Target, two leucine-rich repeats from a Verrucomicrobiales bacterium: MLSGCGSPGANGGGSNTPSARQLTGMGGELTTDTVGNVVEADFSQKPVGDADLAVIARHATLQKVWLTRTGVTDSGLIHLQSMPRLQELGLAHTSITDAGLKHLAAIKTLRKVYIYPTKVTDGAVDQLKAAVPGLVVVY
Starting binder, a nanobody: QVQLVESGGGLVQAGGSLRLSCAASGFTVSDYTMAWYRQAPGKEREWVAAIFKGDGSTKYADSVKGRFTISRDNAKNTVYLQMNSLKPEDTAVYYCYVAGSGSYWGQGTQVTVSA

This is the structural model for those sequences.
Amino acid sequence: MLSGCGSPGANGGGSNTPSARQLTGMGGELTTDTVGNVVEADFSQKPVGDADLAVIARHATLQKVWLTRTGVTDSGLIHLQSMPRLQELGLAHTSITDAGLKHLAAIKTLRKVYIYPTKVTDGAVDQLKAAVPGLVVVY
Amino acid sequence: QVQLVESGGGLVQAGGSLRLSCAASGFTVSDYTMAWYRQAPGKEREWVAAIFKGDGSTKYADSVKGRFTISRDNAKNTVYLQMNSLKPEDTAVYYCYVAGSGSYWGQGTQVTVSA
């Protein structure tokens, strides 16, 4: 057996690590990959605001984050720019506007973002797609 | 200015009940999603219950479903947490929280549940 036992990132019990407990304490429903990294966190309909998003953004293995019907705003989205693997982002039923989409343009790893319903315009969506080639915007 | 002032904590025997209050000023509670969090010694602060802006729909952590009820009184600008069937594992400092562009926390109120 070559090793399922590497120290860091080999924790098969993902939901019990200090990192995972921080996210579940915020109400996050987590998905782990085959080596135990948290790759998806769903905070939909949880009391998450912009300061909480700064905490979420420190979890570098996250690829999918759902913030549907949360209190996040345009200002909070700047925190996501530090996430090295973020691919999918759910912002439906939030107060995001065109200004918030400008923050997402810096996140070149994004593949899909869900923004309906919100207050974003077609023009801002076009600008975001131009800045992040291949991005699918569901609006 | 935004303020959140919790009250109603205390010492209670297992199986008992407490009602926490969170009096808000500087904003209207129905315009924001309000929540209770708790932090037990040596643990991360964790979400307990939320009441959503507008329609007042509610959500609960699995550990408290069926025992705790969050509510609000818009006339008093106050959010409540009714805690029934208390267990020693509910022992924690309970914090009122408003989710918005800024994050505002109350000072916390201690709940201690003895066996």

Leucine-rich repeats are a common protein-binding fold. On this one, the starting nanobody centers on the target's Pro47. Thr33, Ala35, Tyr37, Trp47, Ala50, Tyr97 and Ala99 of the binder all lie against that proline. Around it, Phe52 and Lys59 cover the target's Gln45, Glu46 and Trp47 reach Gly25, and Tyr97 hydrogen-bonds to Asp52. The surface is mixed: a greasy proline, with the charges of Lys46 and Asp52 close by.

Residues are numbered sequentially along each chain. The structures and binding effects discussed here are all computed; none has been measured. Each design is compared with the baseline, the best version so far.

## Tyr97 and Ala99

Problem: Two CDR3 residues change together, Y97N + A99H. In the binder, Tyr97 rests on the target's Pro47 and hydrogen-bonds to Asp52, while Ala99 also sits against Pro47. Would this pair hurt how the binder sticks to the target?

Solution: Yes, it's predicted to hurt, and badly. The baseline stays as it is. The model no longer settles on a reliable placement, so no new contacts can be read. A likely reason is that asparagine lacks the aromatic ring that tyrosine lays on Pro47, though the pair can't be separated.

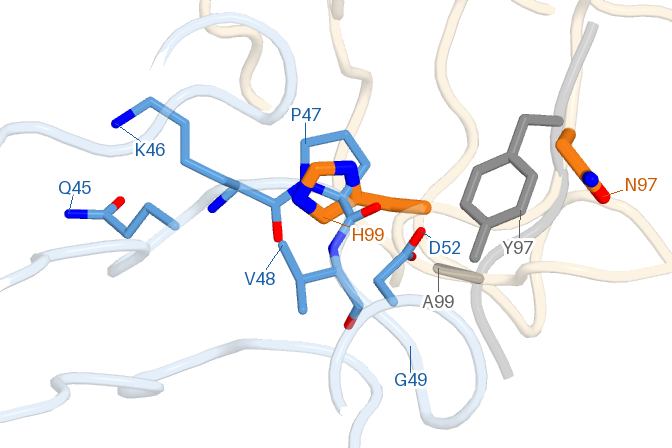
Y97N + A99H laid onto the baseline's pose, with old side chains gray, new ones orange and target residues, including Pro47 and Asp52, blue. The close-ups each come from a single predicted structure, whose polar contacts are dashed; a bond that most other predictions lack is treated as absent in the text.

## Ser103

Problem: Later in CDR3, Ser103 only grazes the target's Ala51 and Asp52. Identify the impact of S103N on the binding strength of this binder.

Solution: Predicted binding strength decreases, so the serine stays. The modelled pose loses its certainty. Serine's contacts are so slight that they don't explain the drop.

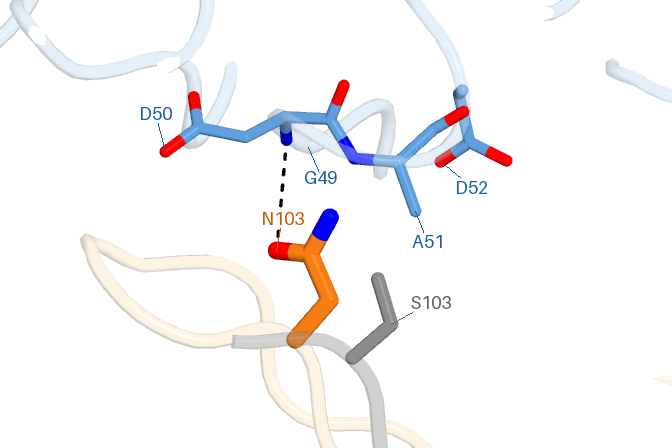
S103N, near the target's Ala51 and Asp52.

## Phe52 to tyrosine

Problem: Phe52, in CDR2, lies against the target's Gln45. If we introduced F52Y, which keeps the ring and adds a hydroxyl, should we expect the binder to improve?

Solution: No, a decline is predicted, and phenylalanine stays in the baseline. The binder's placement becomes unreliable. Perhaps the added polar group is unwelcome here, since the ring itself is kept.

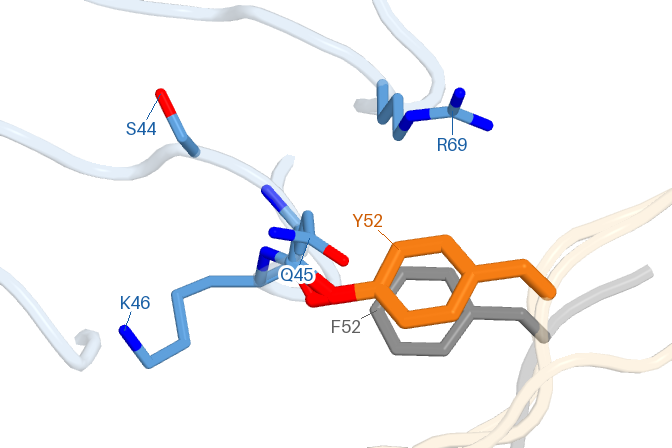
F52Y, near the target's Gln45, Lys46 and Arg69.

## Phe52 to isoleucine

Problem: The same Phe52 now loses its ring but stays greasy. Would F52I hurt how this binder sticks to the target's Gln45 and its surroundings?

Solution: Yes, it's predicted to hurt, and the baseline is unchanged. Again the pose can't be trusted. Isoleucine is smaller and not aromatic, so it probably covers less of the surface. Taken with F52Y, this suggests that a plain aromatic ring suits the position.

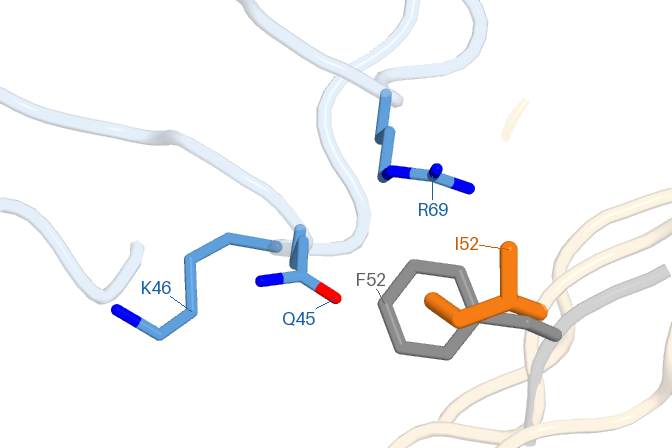
F52I, near the target's Gln45, Lys46 and Arg69.

## Ala35 and Tyr97

Problem: Ala35, in CDR1, sits against the target's Pro47. Tyr97 does too, and hydrogen-bonds to Asp52. Identify the impact of A35G + Y97P on the binding strength of this binder.

Solution: Predicted binding strength decreases sharply, and neither swap is kept. The model finds no dependable pose. Proline has neither tyrosine's ring nor its hydroxyl, which probably matters, but A35G may contribute as well.

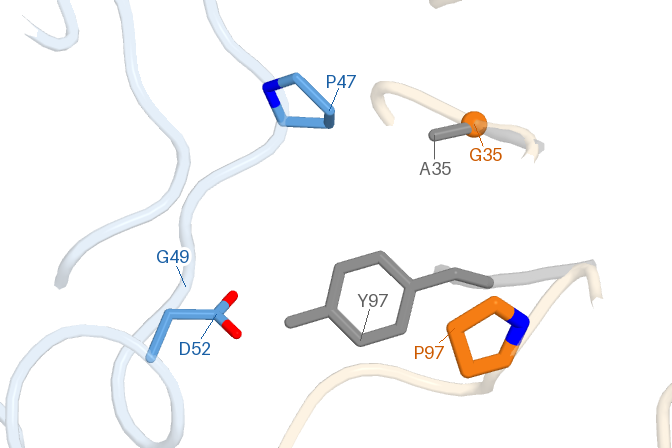
A35G + Y97P laid onto the baseline's pose, near the target's Pro47, Gly49 and Asp52.

## Gly100 and Ser103

Problem: Gly100, in CDR3, lightly touches the target's Gly49, Asp50 and Gly71, and Ser103 grazes Ala51 and Asp52. If we introduced G100S + S103N, should we expect the binder to improve?

Solution: Yes, improvement is predicted, and both swaps join the baseline. Ser100 now forms a backbone-to-backbone hydrogen bond with the target's Ala51, and Phe52 gains contact with Lys46. Asn103 still only brushes Ala51, and Tyr37 loses its hydrogen bond to the backbone of Pro47. S103N alone was predicted to hurt, so the gain seems to depend on having G100S beside it. The new backbone bond is a plausible reason.

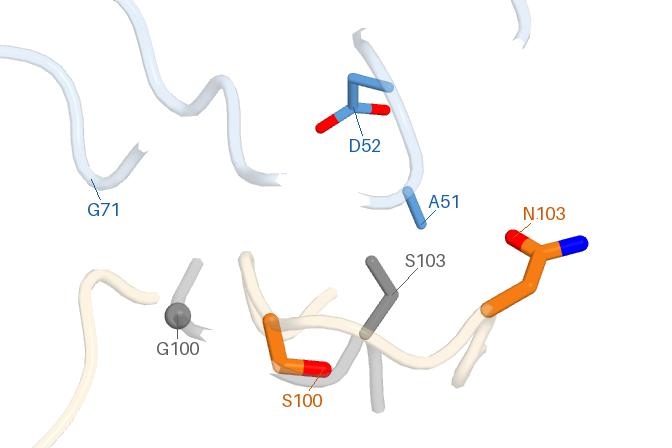
G100S + S103N, near the target's Ala51, Asp52 and Gly71.

## Ser100 to tyrosine

Problem: The baseline's Ser100 holds the target's Ala51 through a backbone-to-backbone hydrogen bond. Would S100Y hurt how this binder sticks to the target?

Solution: Yes, it's predicted to hurt, by a wide margin. Serine stays. The model can't place this version reliably. Tyrosine is much larger than serine, and this spot in the loop probably has little room for it.

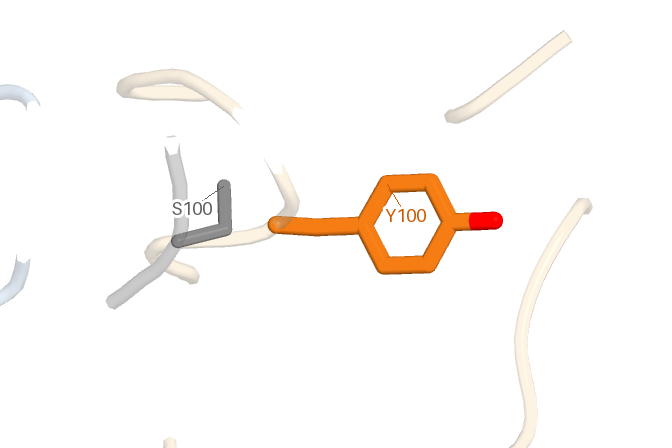
S100Y laid onto the baseline's pose, where no target residue is close enough to be drawn.

## Tyr97 and Ala99 again

Problem: Tyr97 lies against the target's Asp52 and hydrogen-bonds to it, while Ala99 sits on Pro47. Identify the impact of Y97W + A99K on the binding strength of this binder.

Solution: Predicted binding strength falls sharply, and the baseline keeps both residues. No trustworthy pose emerges. Tryptophan is aromatic but lacks tyrosine's hydroxyl, so a ring alone may not be enough at 97. Lysine's long, charged chain is also a poor match for Pro47, and the two effects can't be told apart.

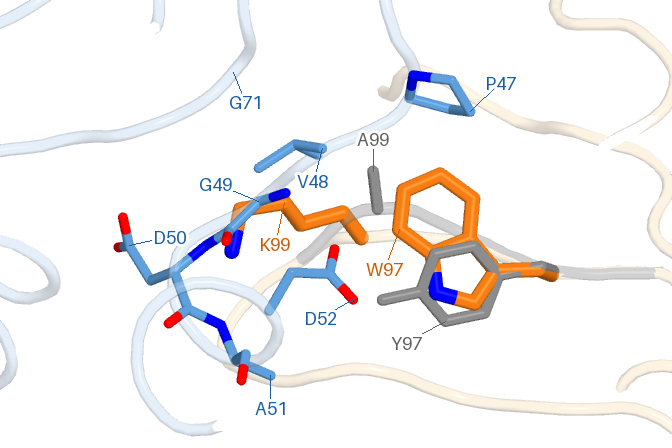
Y97W + A99K laid onto the baseline's pose, near the target's Pro47, Asp50 and Asp52.

## Lys59

Problem: Lys59, at the end of CDR2, lies along the target's Gln45. If we introduced K59N, trading a long charged chain for a short neutral one, should we expect the binder to improve?

Solution: Yes, improvement is predicted, and K59N joins the baseline. Asn59's side chain now hydrogen-bonds to the backbone of Gln45, at the cost of Trp47's contact with Gly27. The likely reason is that a directed polar bond replaces looser contact.

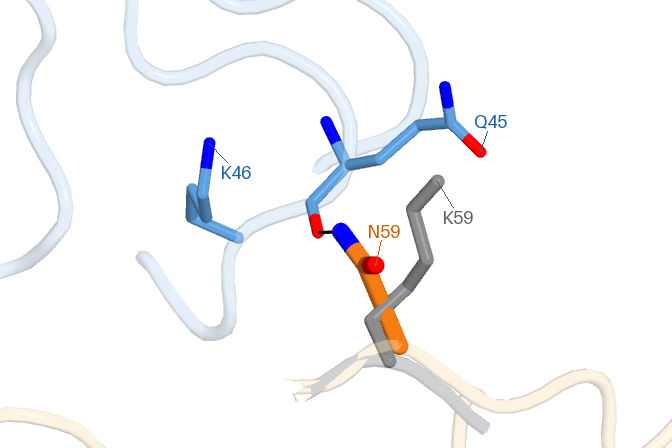
K59N, near the target's Gln45 and Lys46.

## Thr33

Problem: Thr33, in CDR1, sits against the target's Pro47. Would T33I hurt how this binder sticks to the target?

Solution: No, it should help, according to the prediction, and isoleucine is carried forward. Ile33 keeps Pro47 and adds Thr70, while Trp47 regains Gly27. Isoleucine is larger and greasier than threonine, which probably suits a proline surface.

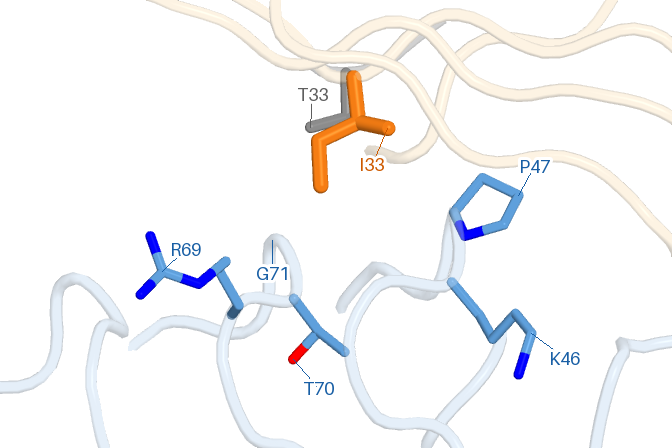
T33I, near the target's Pro47 and Thr70.

## Asp31 and Ser100

Problem: Asp31, in CDR1, has no steady contact with the target. Ser100 makes backbone-to-backbone hydrogen bonds with Asp50 and Ala51. Identify the impact of D31N + S100G on the binding strength of this binder.

Solution: Predicted binding strength increases, and both swaps enter the baseline, which has glycine at 100 once more. Gly100 keeps the backbone bond with Asp50 but not the one with Ala51. Elsewhere, Tyr37 again hydrogen-bonds to the backbone of Pro47, Glu46 touches Gly25 and Trp47 reaches Met26. These framework contacts may explain the gain, but nothing shows which swap brings it.

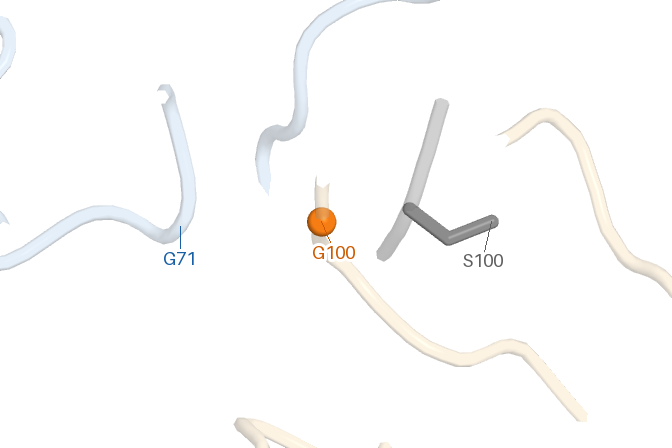
S100G, near the target's Gly71.

## Asn59 and Asn103

Problem: Asn59's side chain hydrogen-bonds to the backbone of the target's Gln45, and Asn103 now lies against Ala51. If we introduced N59K + N103K, should we expect the binder to improve?

Solution: No, expect a decline, and a large one by the model's reckoning. Both asparagines stay. Lys59 returns to lying along Gln45 without the hydrogen bond, and Lys103 still touches Ala51. The lost bond probably contributes, but the contacts alone don't account for so large a drop.

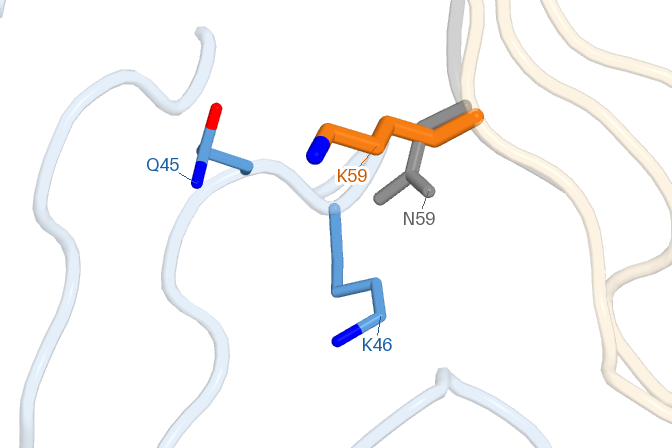
N59K, near the target's Gln45 and Lys46.

## Asp55 and Gly100

Problem: Asp55, in CDR2, forms a salt bridge with the target's Arg69, and Gly100 shares a backbone-to-backbone hydrogen bond with Asp50. Would D55G + G100E hurt how this binder sticks to the target?

Solution: Yes, it's predicted to hurt a great deal, and the baseline holds. Gly55 touches nothing steadily, and Glu100 merely skims Gly49, Asp50, Gly71 and Thr73. Glu44 loses Arg21, Trp47 loses Met26 and Phe52 loses Arg69. Charge is the likely theme: Arg69 is left without its partner, while a new negative charge arrives near Asp50.

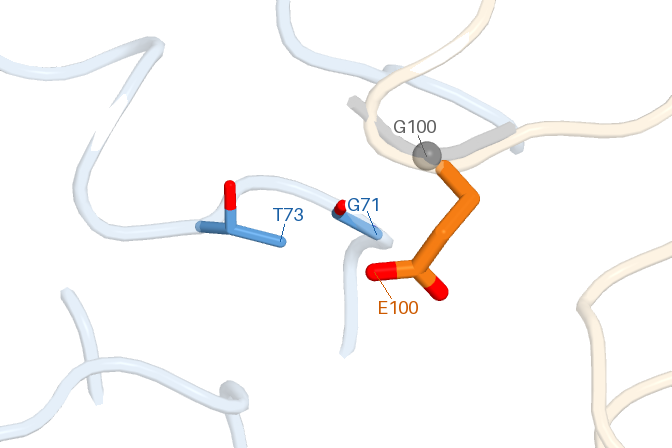
G100E, near the target's Gly71 and Thr73.

## Ala35 and Ser101

Problem: Ala35 sits on the target's Pro47, and Ser101, in CDR3, just reaches Asp50 and Thr73. Identify the impact of A35V + S101T on the binding strength of this binder.

Solution: Predicted binding strength drops steeply, and neither swap is kept. The model offers no firm pose. Valine is bulkier than alanine and may crowd the contact with Pro47, though S101T could share the blame.

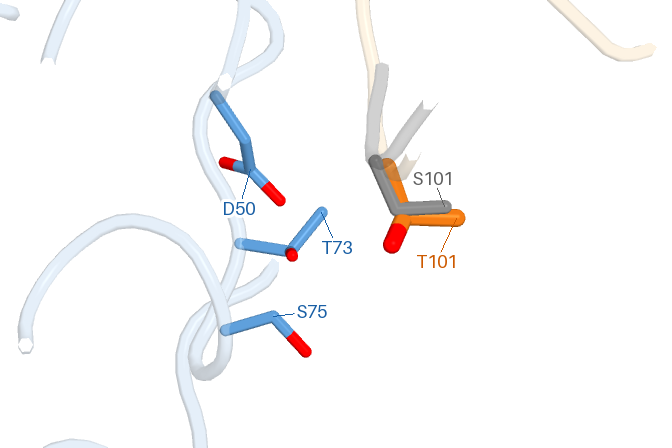
S101T, near the target's Asp50, Thr73 and Ser75.

## Ala35 and Asp55

Problem: Ala35 still lies against the target's Pro47, and Asp55 still pairs with Arg69. If we introduced A35V + D55W, should we expect the binder to improve?

Solution: No, a severe decline is predicted, and the baseline is untouched. The pose is again unreliable. Tryptophan has no negative charge to offer Arg69, so losing the salt bridge is one likely cause, with A35V a possible second.

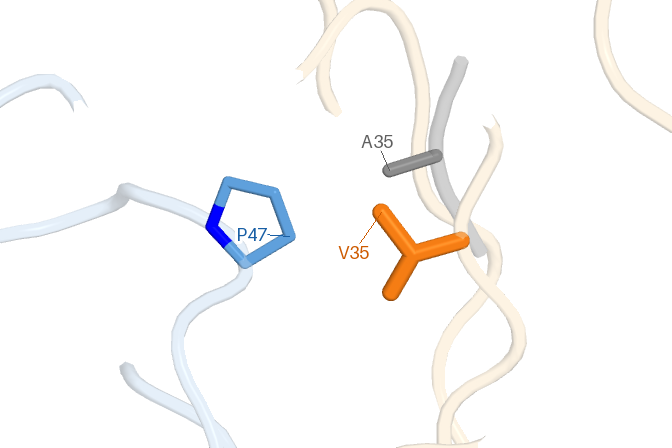
A35V, near the target's Pro47.

## Ile33 and Asn103

Problem: Ile33 covers the target's Pro47 and Thr70, and Asn103 rests on Ala51. Would I33P + N103H hurt how this binder sticks to the target?

Solution: Yes, it's predicted to hurt severely, so isoleucine and asparagine remain. Yet several contacts appear. His103's side chain hydrogen-bonds to the backbone of Ala51 and touches Asp52, Glu44 forms a salt bridge with Arg21, Phe52 reaches Lys46, and Gly100 adds a backbone bond with Ala51. Against that, Pro33 trades Thr70 for Gly71, Tyr37 loses its bond to Pro47, Glu46 loses Gly25 and Trp47 loses Met26. This mixed picture doesn't explain the size of the drop.

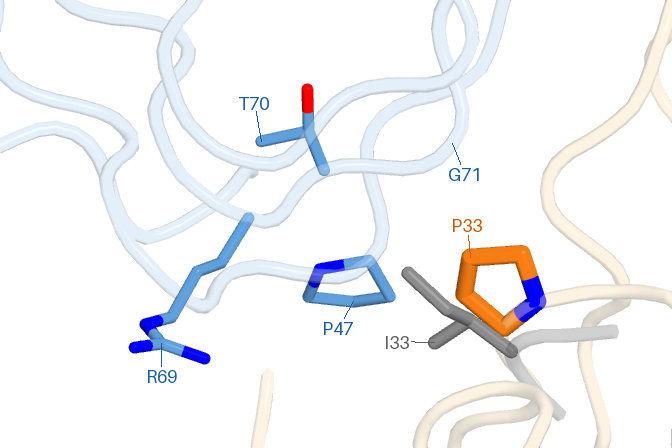
I33P, near the target's Pro47, Thr70 and Gly71.

## Ser101

Problem: Ser101 only skims the target's Asp50 and Thr73. Identify the impact of S101R on the binding strength of this binder.

Solution: Predicted binding strength is essentially unaffected, and the baseline keeps serine. Arg101 brushes the same two residues and Ser75 as well. Its positive charge could in principle suit Asp50, but no steady contact forms, which fits the flat result.

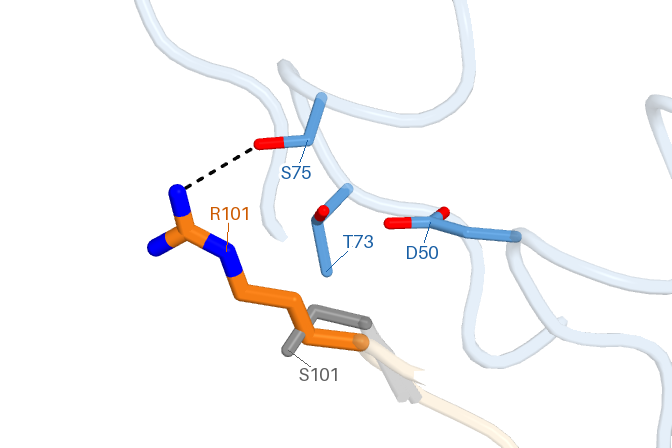
S101R, near the target's Asp50, Thr73 and Ser75.

## What this target wants from a binder

The best design overall is the baseline that D31N + S100G produced. It differs from the start by D31N, T33I, K59N and S103N, and is predicted to bind far better.

Final binder: QVQLVESGGGLVQAGGSLRLSCAASGFTVSNYIMAWYRQAPGKEREWVAAIFKGDGSTNYADSVKGRFTISRDNAKNTVYLQMNSLKPEDTAVYYCYVAGSGNYWGQGTQVTVSA

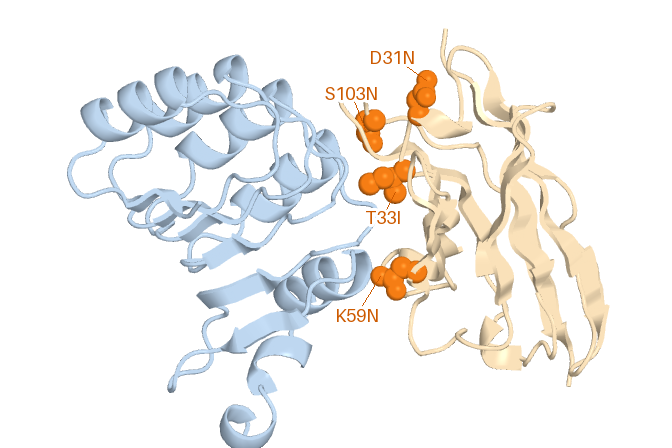
The whole final complex, with the target pale blue, the binder pale orange and the side chains that differ from the start shown as orange spheres.

The predictions favor a compact, greasy patch over the target's Pro47. Isoleucine at 33 serves it better than threonine. Alanine at 35 looks well sized, since designs with glycine or valine there fall sharply, though always alongside another swap. Alanine at 99 also looks worth keeping, with the same doubt about histidine and lysine.

Around that patch, the needs are more specific. Position 52 favors phenylalanine: tyrosine and isoleucine, each tried alone, are both predicted to be worse. Position 97 appears to want tyrosine, which combines a ring with a hydroxyl for Asp52; asparagine, proline and tryptophan all do badly there, but never as lone swaps. Position 59 favors asparagine, whose side chain bonds to the backbone of Gln45. Position 55 probably needs a negative charge to meet Arg69, as both designs lacking it drop steeply.

In CDR3, position 100 seems to call for something small. Glycine and serine both appear in improved designs, while tyrosine alone, and glutamate in a pair, are predicted to do great harm. Position 103 depends on its surroundings: asparagine hurts in the starting binder, yet is part of every later baseline. Position 101 has little contact to lose, and arginine there changes almost nothing.

What to avoid, then, is bulk at 100, a lost charge at 55 and polar or misshapen replacements around Pro47. It is also unwise to judge by contacts alone, since a design can gain several and still be predicted to bind far worse.